Interviewer: How does a small helical binder grip a surface where apolar patches lie among charged side chains? That is the problem posed by this target, a DUF5753 domain-containing protein from Streptomyces.

Target: MDDEVDRLLAIQREASSREWWTQYKGSMSSGMPRFVGIESAARSIQAFHPCLVLGLLQTEAYARALYEIAKPIDDTTNAFIENGVQLRMKRKESLLDEDDPLRLWVILYEPALRYIVGGDEIMREQYEEITRLAMLDHVTVQVLPQSVRGYLQVHNFSILYLDDPLPTTVQVDNAWGASSVSDTPQEVAQFTRKFSAMVASSLPPEDTPKLLQRLSREITD

Starting minibinder: SKDEYAQILKDVIEENKGRLSPAKVRLARKLLKSFVKNKDVVGDPDIAREMFEEHLFLIRKTIQ

Predicted structure:
């Protein structure tokens, strides 16, 4: 048996006695989310994204454009980019699962939709994809208008409602590409209140397609 | 190897399924399916190991 596998088994036996949320911190520059397992165990996700379109809503072209913009800064390769894009597209399959689709409720801050990624045509395609996904019964997309004067969380976050016995978990990505994860009831409750406050200030979901159509016309002009 | 990782996850589930509720077995198998689906697009061995560790931890948490 592989010595690496034996060491991993020993580490995992010991880790069952530790706070599991600390295991997702690291110094990786992969661009791949380390929380793939947690996300796959979720029955529903509530997410807020202030600056970029949420990965689960991204087209392949939008995701690739983001990796390409960052390539000289993050010093990545074409192979790294291709792997990252493919992983993002595989993650989206959870929204389309025939038996138990992932339920998604996303708030996008309006500036996330005004930052043009990859050029006008890629961005129009991205608006169309968000509209298409928002038509699914289990996907809700709301836009928090930039004119709002109420509560605004400045960082992205996701609240993941996991299947029993796994606890509800909050995840935040940092600038290193690592995830901070917490399942403390107090922090989960705090982020639930943050999400609820922003829902109350957001446009109703039925307005999202009209807003995206308007934004699409503005970049054409 | 990534195939050895997948087999370890499967073995942990199979060793325990007889004492688990059907809901817990379904969650553990969902986690295994996720790892199997994603392992082939992860080329970096260190990232693949971290994915394995995450899935193993969640499966053991589900089982306990």
């Amino acid at each position: 048996m592989d010595d690496e596998v034996d060491r991993l088994l020993a580490i995992q036996r010991e880790a069952s006695s530790r706070e599991w949320w600390t295991q997702y911190k690291g110094s990786m520059s992969s661009g791949m989310p380390r929380f793939v397992g947690i996300e796959s165990a979720a029955r529903s996700i509530q997410a807020f994204h202030p600056c970029l379109v949420l990965g689960l809503l991204q087209t392949e072209a939008y995701a690739r454009a983001l990796y390409e913009i960052a390539k000289p800064i993050d010093d990545t390769t074409n192979a790294f980019i291709e792997n990252g894009v493919q992983l993002r597209m595989k993650r989206k399959e959870s929204l389309l699962d025939e038996d138990d689709p992932l339920r998604l409720w996303v708030i996008l801050y309006e500036p996330a939709l005004r930052y043009i990624v990859g050029g006008d045509e890629i961005m129009r395609e991205q608006y169309e994809e968000i509209t298409r996904l928002a038509m699914l019964d289990h996907v809700t997309v709301q836009v928090l208008p930039q004119s709002v004067r109420g509560y605004l969380q400045v960082h992205n976050f996701s609240i993941l409602y996991l299947d029993d016995p796994l606890p509800t978990t909050v995840q935040v990505d940092n600038a290193w590409g690592a995830s901070s994860v917490s399942d403390t009831p107090q922090e989960v409750a705090q982020f639930t209140r943050k999400f609820s406050a922003m829902v109350a200030s957001s446009l109703p979901p039925e307005d999202t397609p009209k807003l995206l159509q308007r934004l699409s016309r503005e970049i054409t002009d | 190897s990534k195939d050895e990782y997948a087999q370890i996850l499967k073995d942990v589930i199979e060793e325990n399924k007889g004492r688990l509720s059907p809901a817990k077995v379904r969650l553990a198998r969902k986690l295994l399916k996720s790892f199997v689906k994603n392992k082939d697009v992860v080329g970096d061995p260190d990232i693949a190991r971290e994915m394995f560790e995450e899935h193993l931890f969640l499966i053991r948490k589900t089982i306990q």

Designer: The structures and outcomes here are computed, so they are plausible but unconfirmed by measurement.

Interviewer: Binder Leu31, in helix 2, rests against target Ala41, while binder Thr62, in helix 3, grazes target Pro165 and Leu166. Do Leu31Ile and Thr62Val leave predicted binding better or worse?

Designer: Far better, making this the current lead. Ile31 keeps its contact, and Val62 settles against target Leu166. Replacing a hydroxyl with a methyl probably suits that apolar neighbour, though either swap could be responsible.

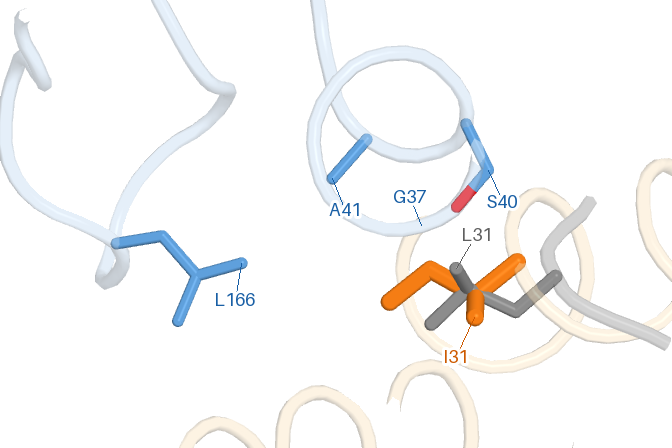
Leu31Ile near target Ser40 and Ala41, with the old side chain gray, the new one orange and target residues blue. Throughout, dashed lines are the polar contacts of just the one model drawn; a bond that most other predictions lack is treated as absent in the text.

Interviewer: In binder helix 3, Glu53 touches target Tyr24, and Lys61 touches target Leu166. Does the Glu53Ile and Lys61Ile variant show enhanced predicted affinity?

Designer: No, diminished. Both isoleucines keep those partners, but binder Lys30 loses its salt bridge to target Asp163. That may contribute, though I cannot separate the swaps.

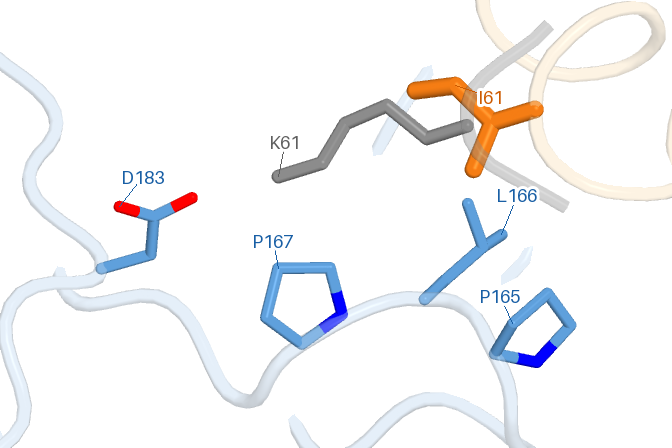
Lys61Ile near target Pro165, Leu166 and Asp183.

Interviewer: Binder Met51, in helix 3, lies against target Pro33. Is Met51Val expected to make the binder stickier?

Designer: No, likely less sticky. Valine still reaches the proline, but binder Glu54 loses its salt bridge to target Arg34. A short, branched side chain may seat the helix less well than flexible methionine.

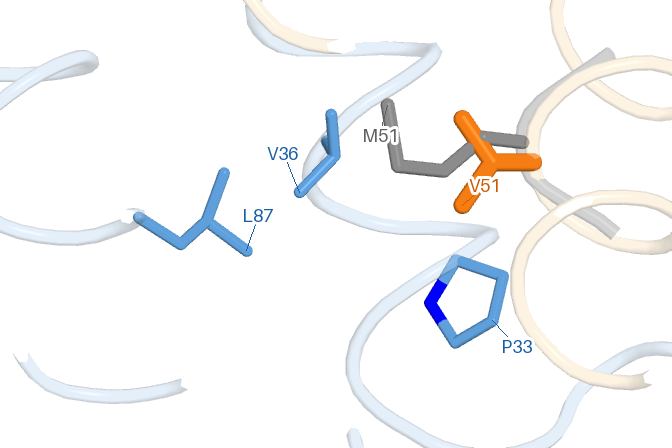
Met51Val near target Pro33, Val36 and Leu87.

Interviewer: Binder Lys30 forms salt bridges with target Asp100 and Asp163 and hydrogen-bonds to the backbone of target Ala42. Binder Glu54 touches target Pro33 and pairs with target Arg34. Is the Lys30Phe and Glu54Tyr variant predicted to be a poorer binder?

Designer: Yes, far poorer, with no reliable placement on the target. Aromatic rings cannot replace those salt bridges, which probably explains the loss.

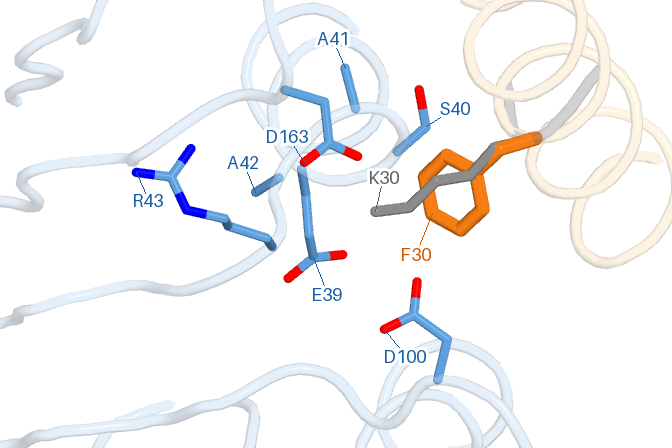
Lys30Phe, overlaid on the earlier pose, near target Ala42, Asp100 and Asp163.

Interviewer: Binder Ile8, in helix 1, meets target Leu8. Binder Val41, in helix 2, nestles against target Gln86, Leu87 and Lys90. Do Ile8Leu and Val41Leu leave modelled binding better or worse?

Designer: Far worse. Both keep their partners, and Leu41 adds a backbone hydrogen bond to target Asn83. However, binder Lys30 loses its bond to target Ala42, and binder Ser34 its packing against target Ser40. Extra bulk at 41 may displace helix 2, though Ile8Leu could also matter.

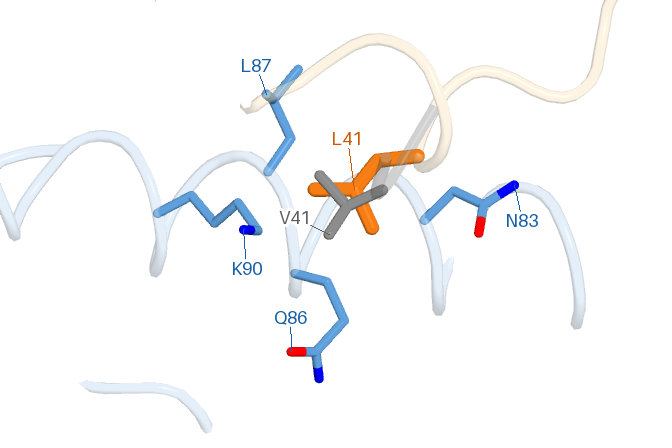
Val41Leu near target Asn83, Gln86, Leu87 and Lys90.

Interviewer: Binder Lys61 leans on target Leu166. Does Lys61Val alone enhance predicted affinity over the current lead?

Designer: No, it is greatly diminished, and the bound arrangement becomes uncertain. Together with the isoleucine variant, this suggests that lysine's reach, charge or greater helix preference matters here.

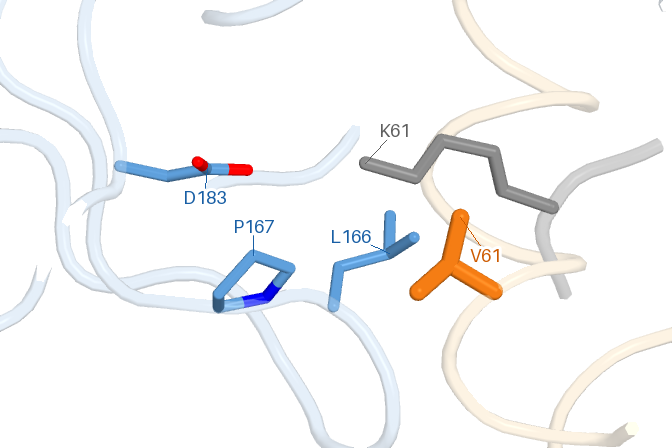
Lys61Val, overlaid on the earlier pose, near target Leu166, Pro167 and Asp183.

Interviewer: Binder Glu4, in helix 1, only brushes the target's own Glu4, while binder Glu53 contacts target Tyr24. Are Glu4His and Glu53Tyr expected to make the binder stickier?

Designer: No, likely less sticky. His4 meets target Met1, and Tyr53 lies against target Trp20 and Tyr24. These added contacts do not explain the decline.

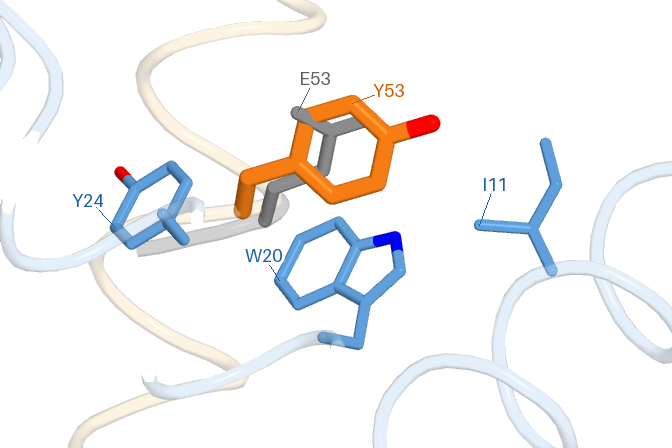
Glu53Tyr near target Ile11, Trp20 and Tyr24.

Interviewer: At that same contact with target Tyr24, does Glu53Asn give a poorer predicted binder?

Designer: No, about equivalent, so the current lead stays. Asn53 leaves the tyrosine and just skims target Gln12, suggesting that neither the charge nor the ring contact is essential.

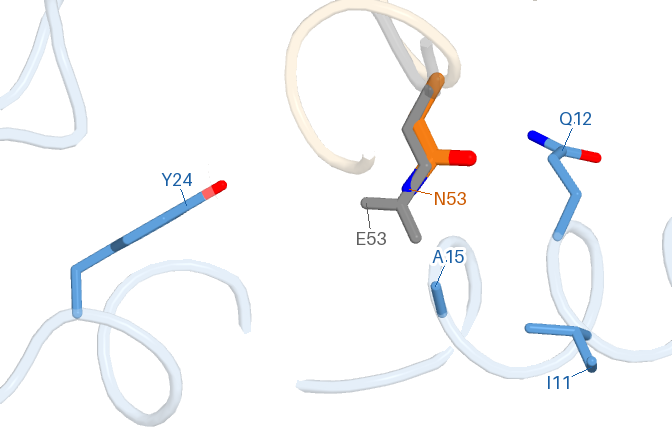
Glu53Asn near target Gln12 and Tyr24.

Interviewer: Binder Lys37, in helix 2, lies along target Lys90 and hydrogen-bonds to its backbone. Binder Gly43, in a loop, grazes target Asn83. Do Lys37Glu and Gly43Ser leave computed binding better or worse?

Designer: Far worse. Ser43 hydrogen-bonds to target Asn83, but Glu37 scarcely reaches target Lys90. Binder Val41 loses that lysine too, and binder Lys30 loses its bridge to target Asp100. The charge reversal may be unwelcome near target Glu93, although it is not tested alone.

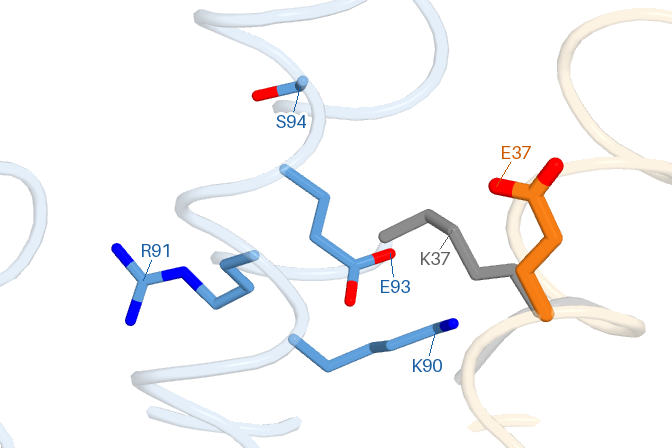
Lys37Glu near target Lys90, Glu93 and Ser94.

Interviewer: Binder Arg60, in helix 3, contacts target Gln12 and hydrogen-bonds to target Ser16. Does Arg60Glu enhance predicted affinity?

Designer: No, it is sharply diminished, and no dependable complex emerges. Glutamate is shorter and oppositely charged, so it probably cannot preserve those interactions.

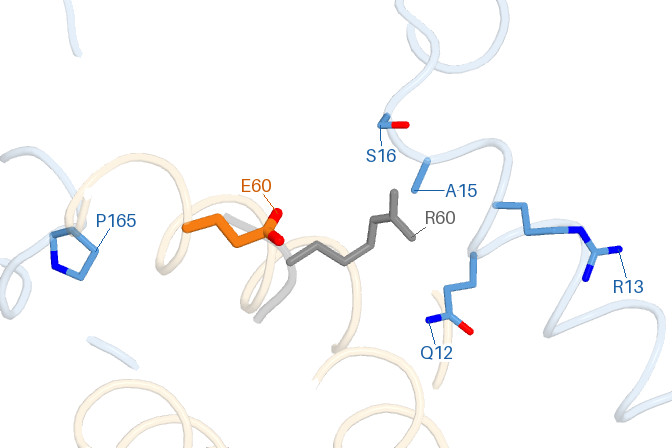
Arg60Glu, overlaid on the earlier pose, near target Gln12 and Ser16.

Interviewer: Binder Lys37 and Val41 both touch target Lys90, with the valine also against target Gln86 and Leu87. Are Lys37Arg and Val41Ala expected to make the binder stickier?

Designer: Yes, likely stickier, and both swaps join the current lead. Arg37 reaches target Glu93 and Ser94, Ala41 keeps valine's partners, and binder Ile31 gains contact with target Ser40. Arginine's reach and alanine's small size may help helix 2 settle, but their shares are unknown.

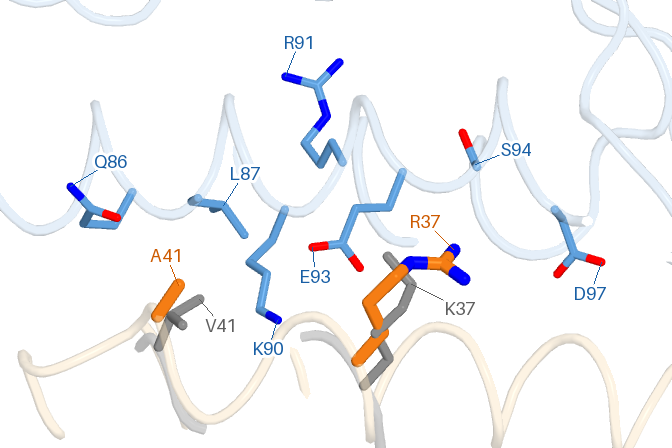
Val41Ala and Lys37Arg near target Leu87, Lys90, Glu93 and Ser94.

Interviewer: Binder Lys30 now bonds to target Asp100 and the backbone of target Ala42, while binder Arg37 rests on target Glu93 and Ser94. Is the Lys30Glu and Arg37Ala variant predicted to be a poorer binder?

Designer: Yes, far poorer, with no trustworthy binding position. Glu30 would face target aspartates and probably be repelled, while Ala37 gives up arginine's reach. Either could be costly.

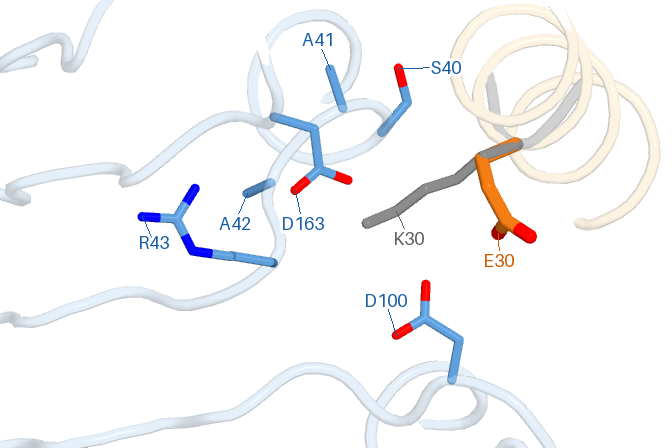
Lys30Glu, overlaid on the earlier pose, near target Ala42, Asp100 and Asp163.

Interviewer: Binder Ser34, in helix 2, sits against target Ser40. Tell me whether Ser34Gly leaves predicted binding better or worse.

Designer: Better, so it enters the current lead. Gly34 hardly meets that serine, but binder Lys30, Arg37 and Glu54 gain contacts with target Ala41, Lys90 and Pro33, respectively, while some other contacts lapse. Removing the side chain may ease a tight fit, outweighing glycine's usual cost in a helix.

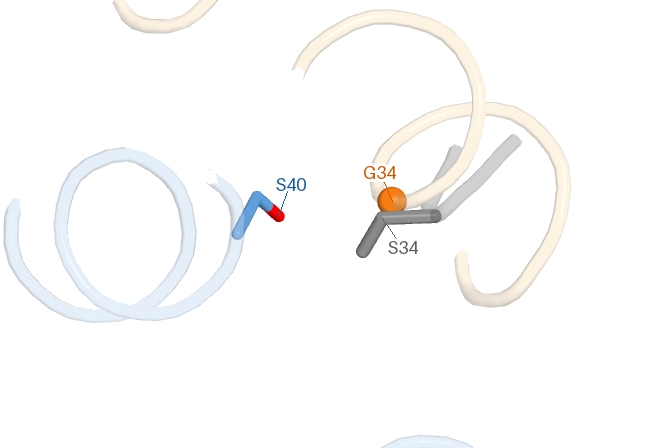
Ser34Gly beside target Ser40.

Interviewer: In binder helix 3, Ile47 skims target Met32 and Pro33, and Val62 contacts target Leu166. Do Ile47Val and Val62Ile enhance modelled affinity?

Designer: No, it is comparable, and neither swap is kept. Val47 remains peripheral, while Ile62 adds contact with target Pro165. Both positions seem to tolerate small size changes, unless the effects cancel.

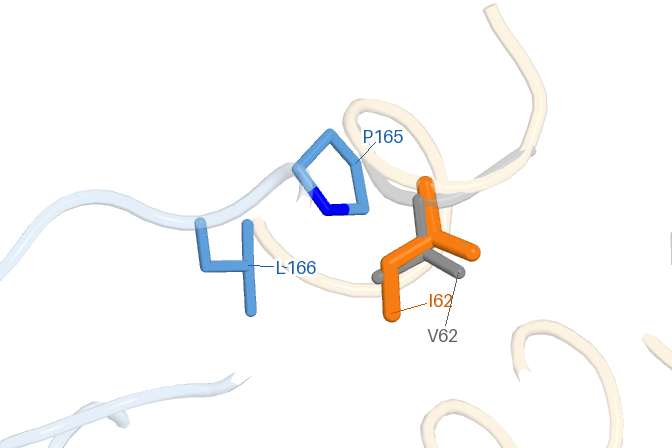
Val62Ile near target Pro165 and Leu166, with the old binder overlaid on the new pose.

Interviewer: Binder Gly34 grazes target Ser40. Binder His55, in helix 3, hydrogen-bonds to that serine and covers target Val36 and Gly37. Is the Gly34His and His55Trp variant a poorer predicted binder?

Designer: Yes, far poorer. His34 touches target Ser40 and hydrogen-bonds to target Ser94, while Trp55 keeps histidine's interactions and also presses against target Ser40. The contacts alone do not account for this, though two enlarged side chains may crowd one spot.

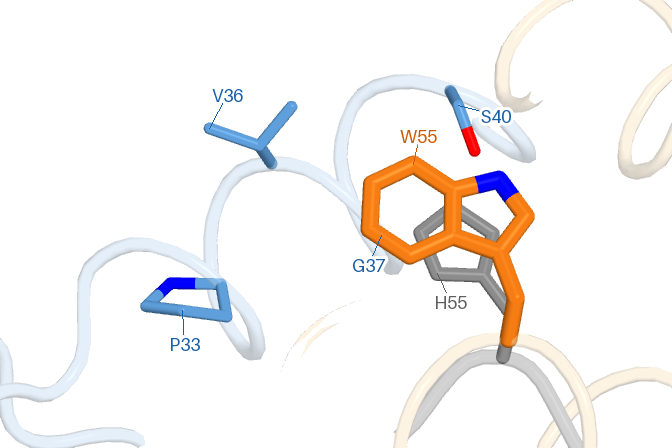
His55Trp near target Val36, Gly37 and Ser40.

Interviewer: Which design comes out best overall?

Designer: The one carrying Leu31Ile, Ser34Gly, Lys37Arg, Val41Ala and Thr62Val. It is predicted to bind far better than the start, with a confidently modelled interface.

Final minibinder: SKDEYAQILKDVIEENKGRLSPAKVRLARKILKGFVRNKDAVGDPDIAREMFEEHLFLIRKVIQ

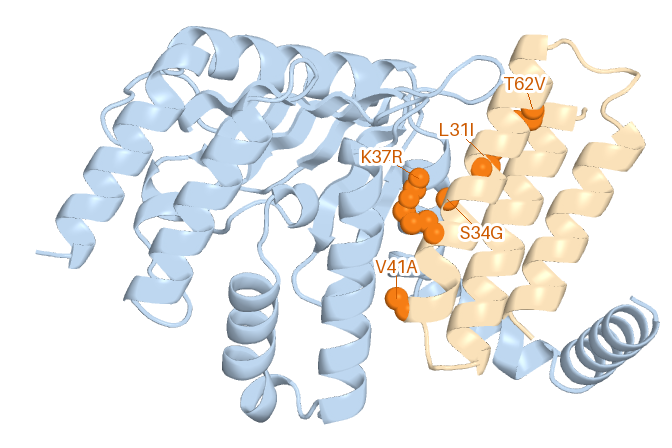
The whole final complex, with the target pale blue, the binder pale orange and side chains that differ from the start as orange spheres.

Interviewer: So what does this target want from a binder?

Designer: The predictions favor an interface carried by binder helices 2 and 3. On helix 2, they favor long, positive side chains: Lys30 pairs with target Asp100, and Lys33 and Arg37 with target Asp97. Alongside these, they favor isoleucine at 31 against target Ala41, glycine at 34 and alanine at 41.

On helix 3, they favor keeping Met51 and Glu54 by target Pro33, His55 bonded to target Ser40, and arginine at 60, with Lys61 and an apolar residue at 62 against target Leu166. The preferences at 30, 31, 37, 41, 54, 55 and 62 rest only on paired swaps.

They disfavor acidic residues at binder positions 30, 37 and 60, short branched ones at 51 and 61, aromatic replacements at 30 and 54, and added bulk at 34, 41 and 55. Suitable charge and fit appear to matter more than extra contacts.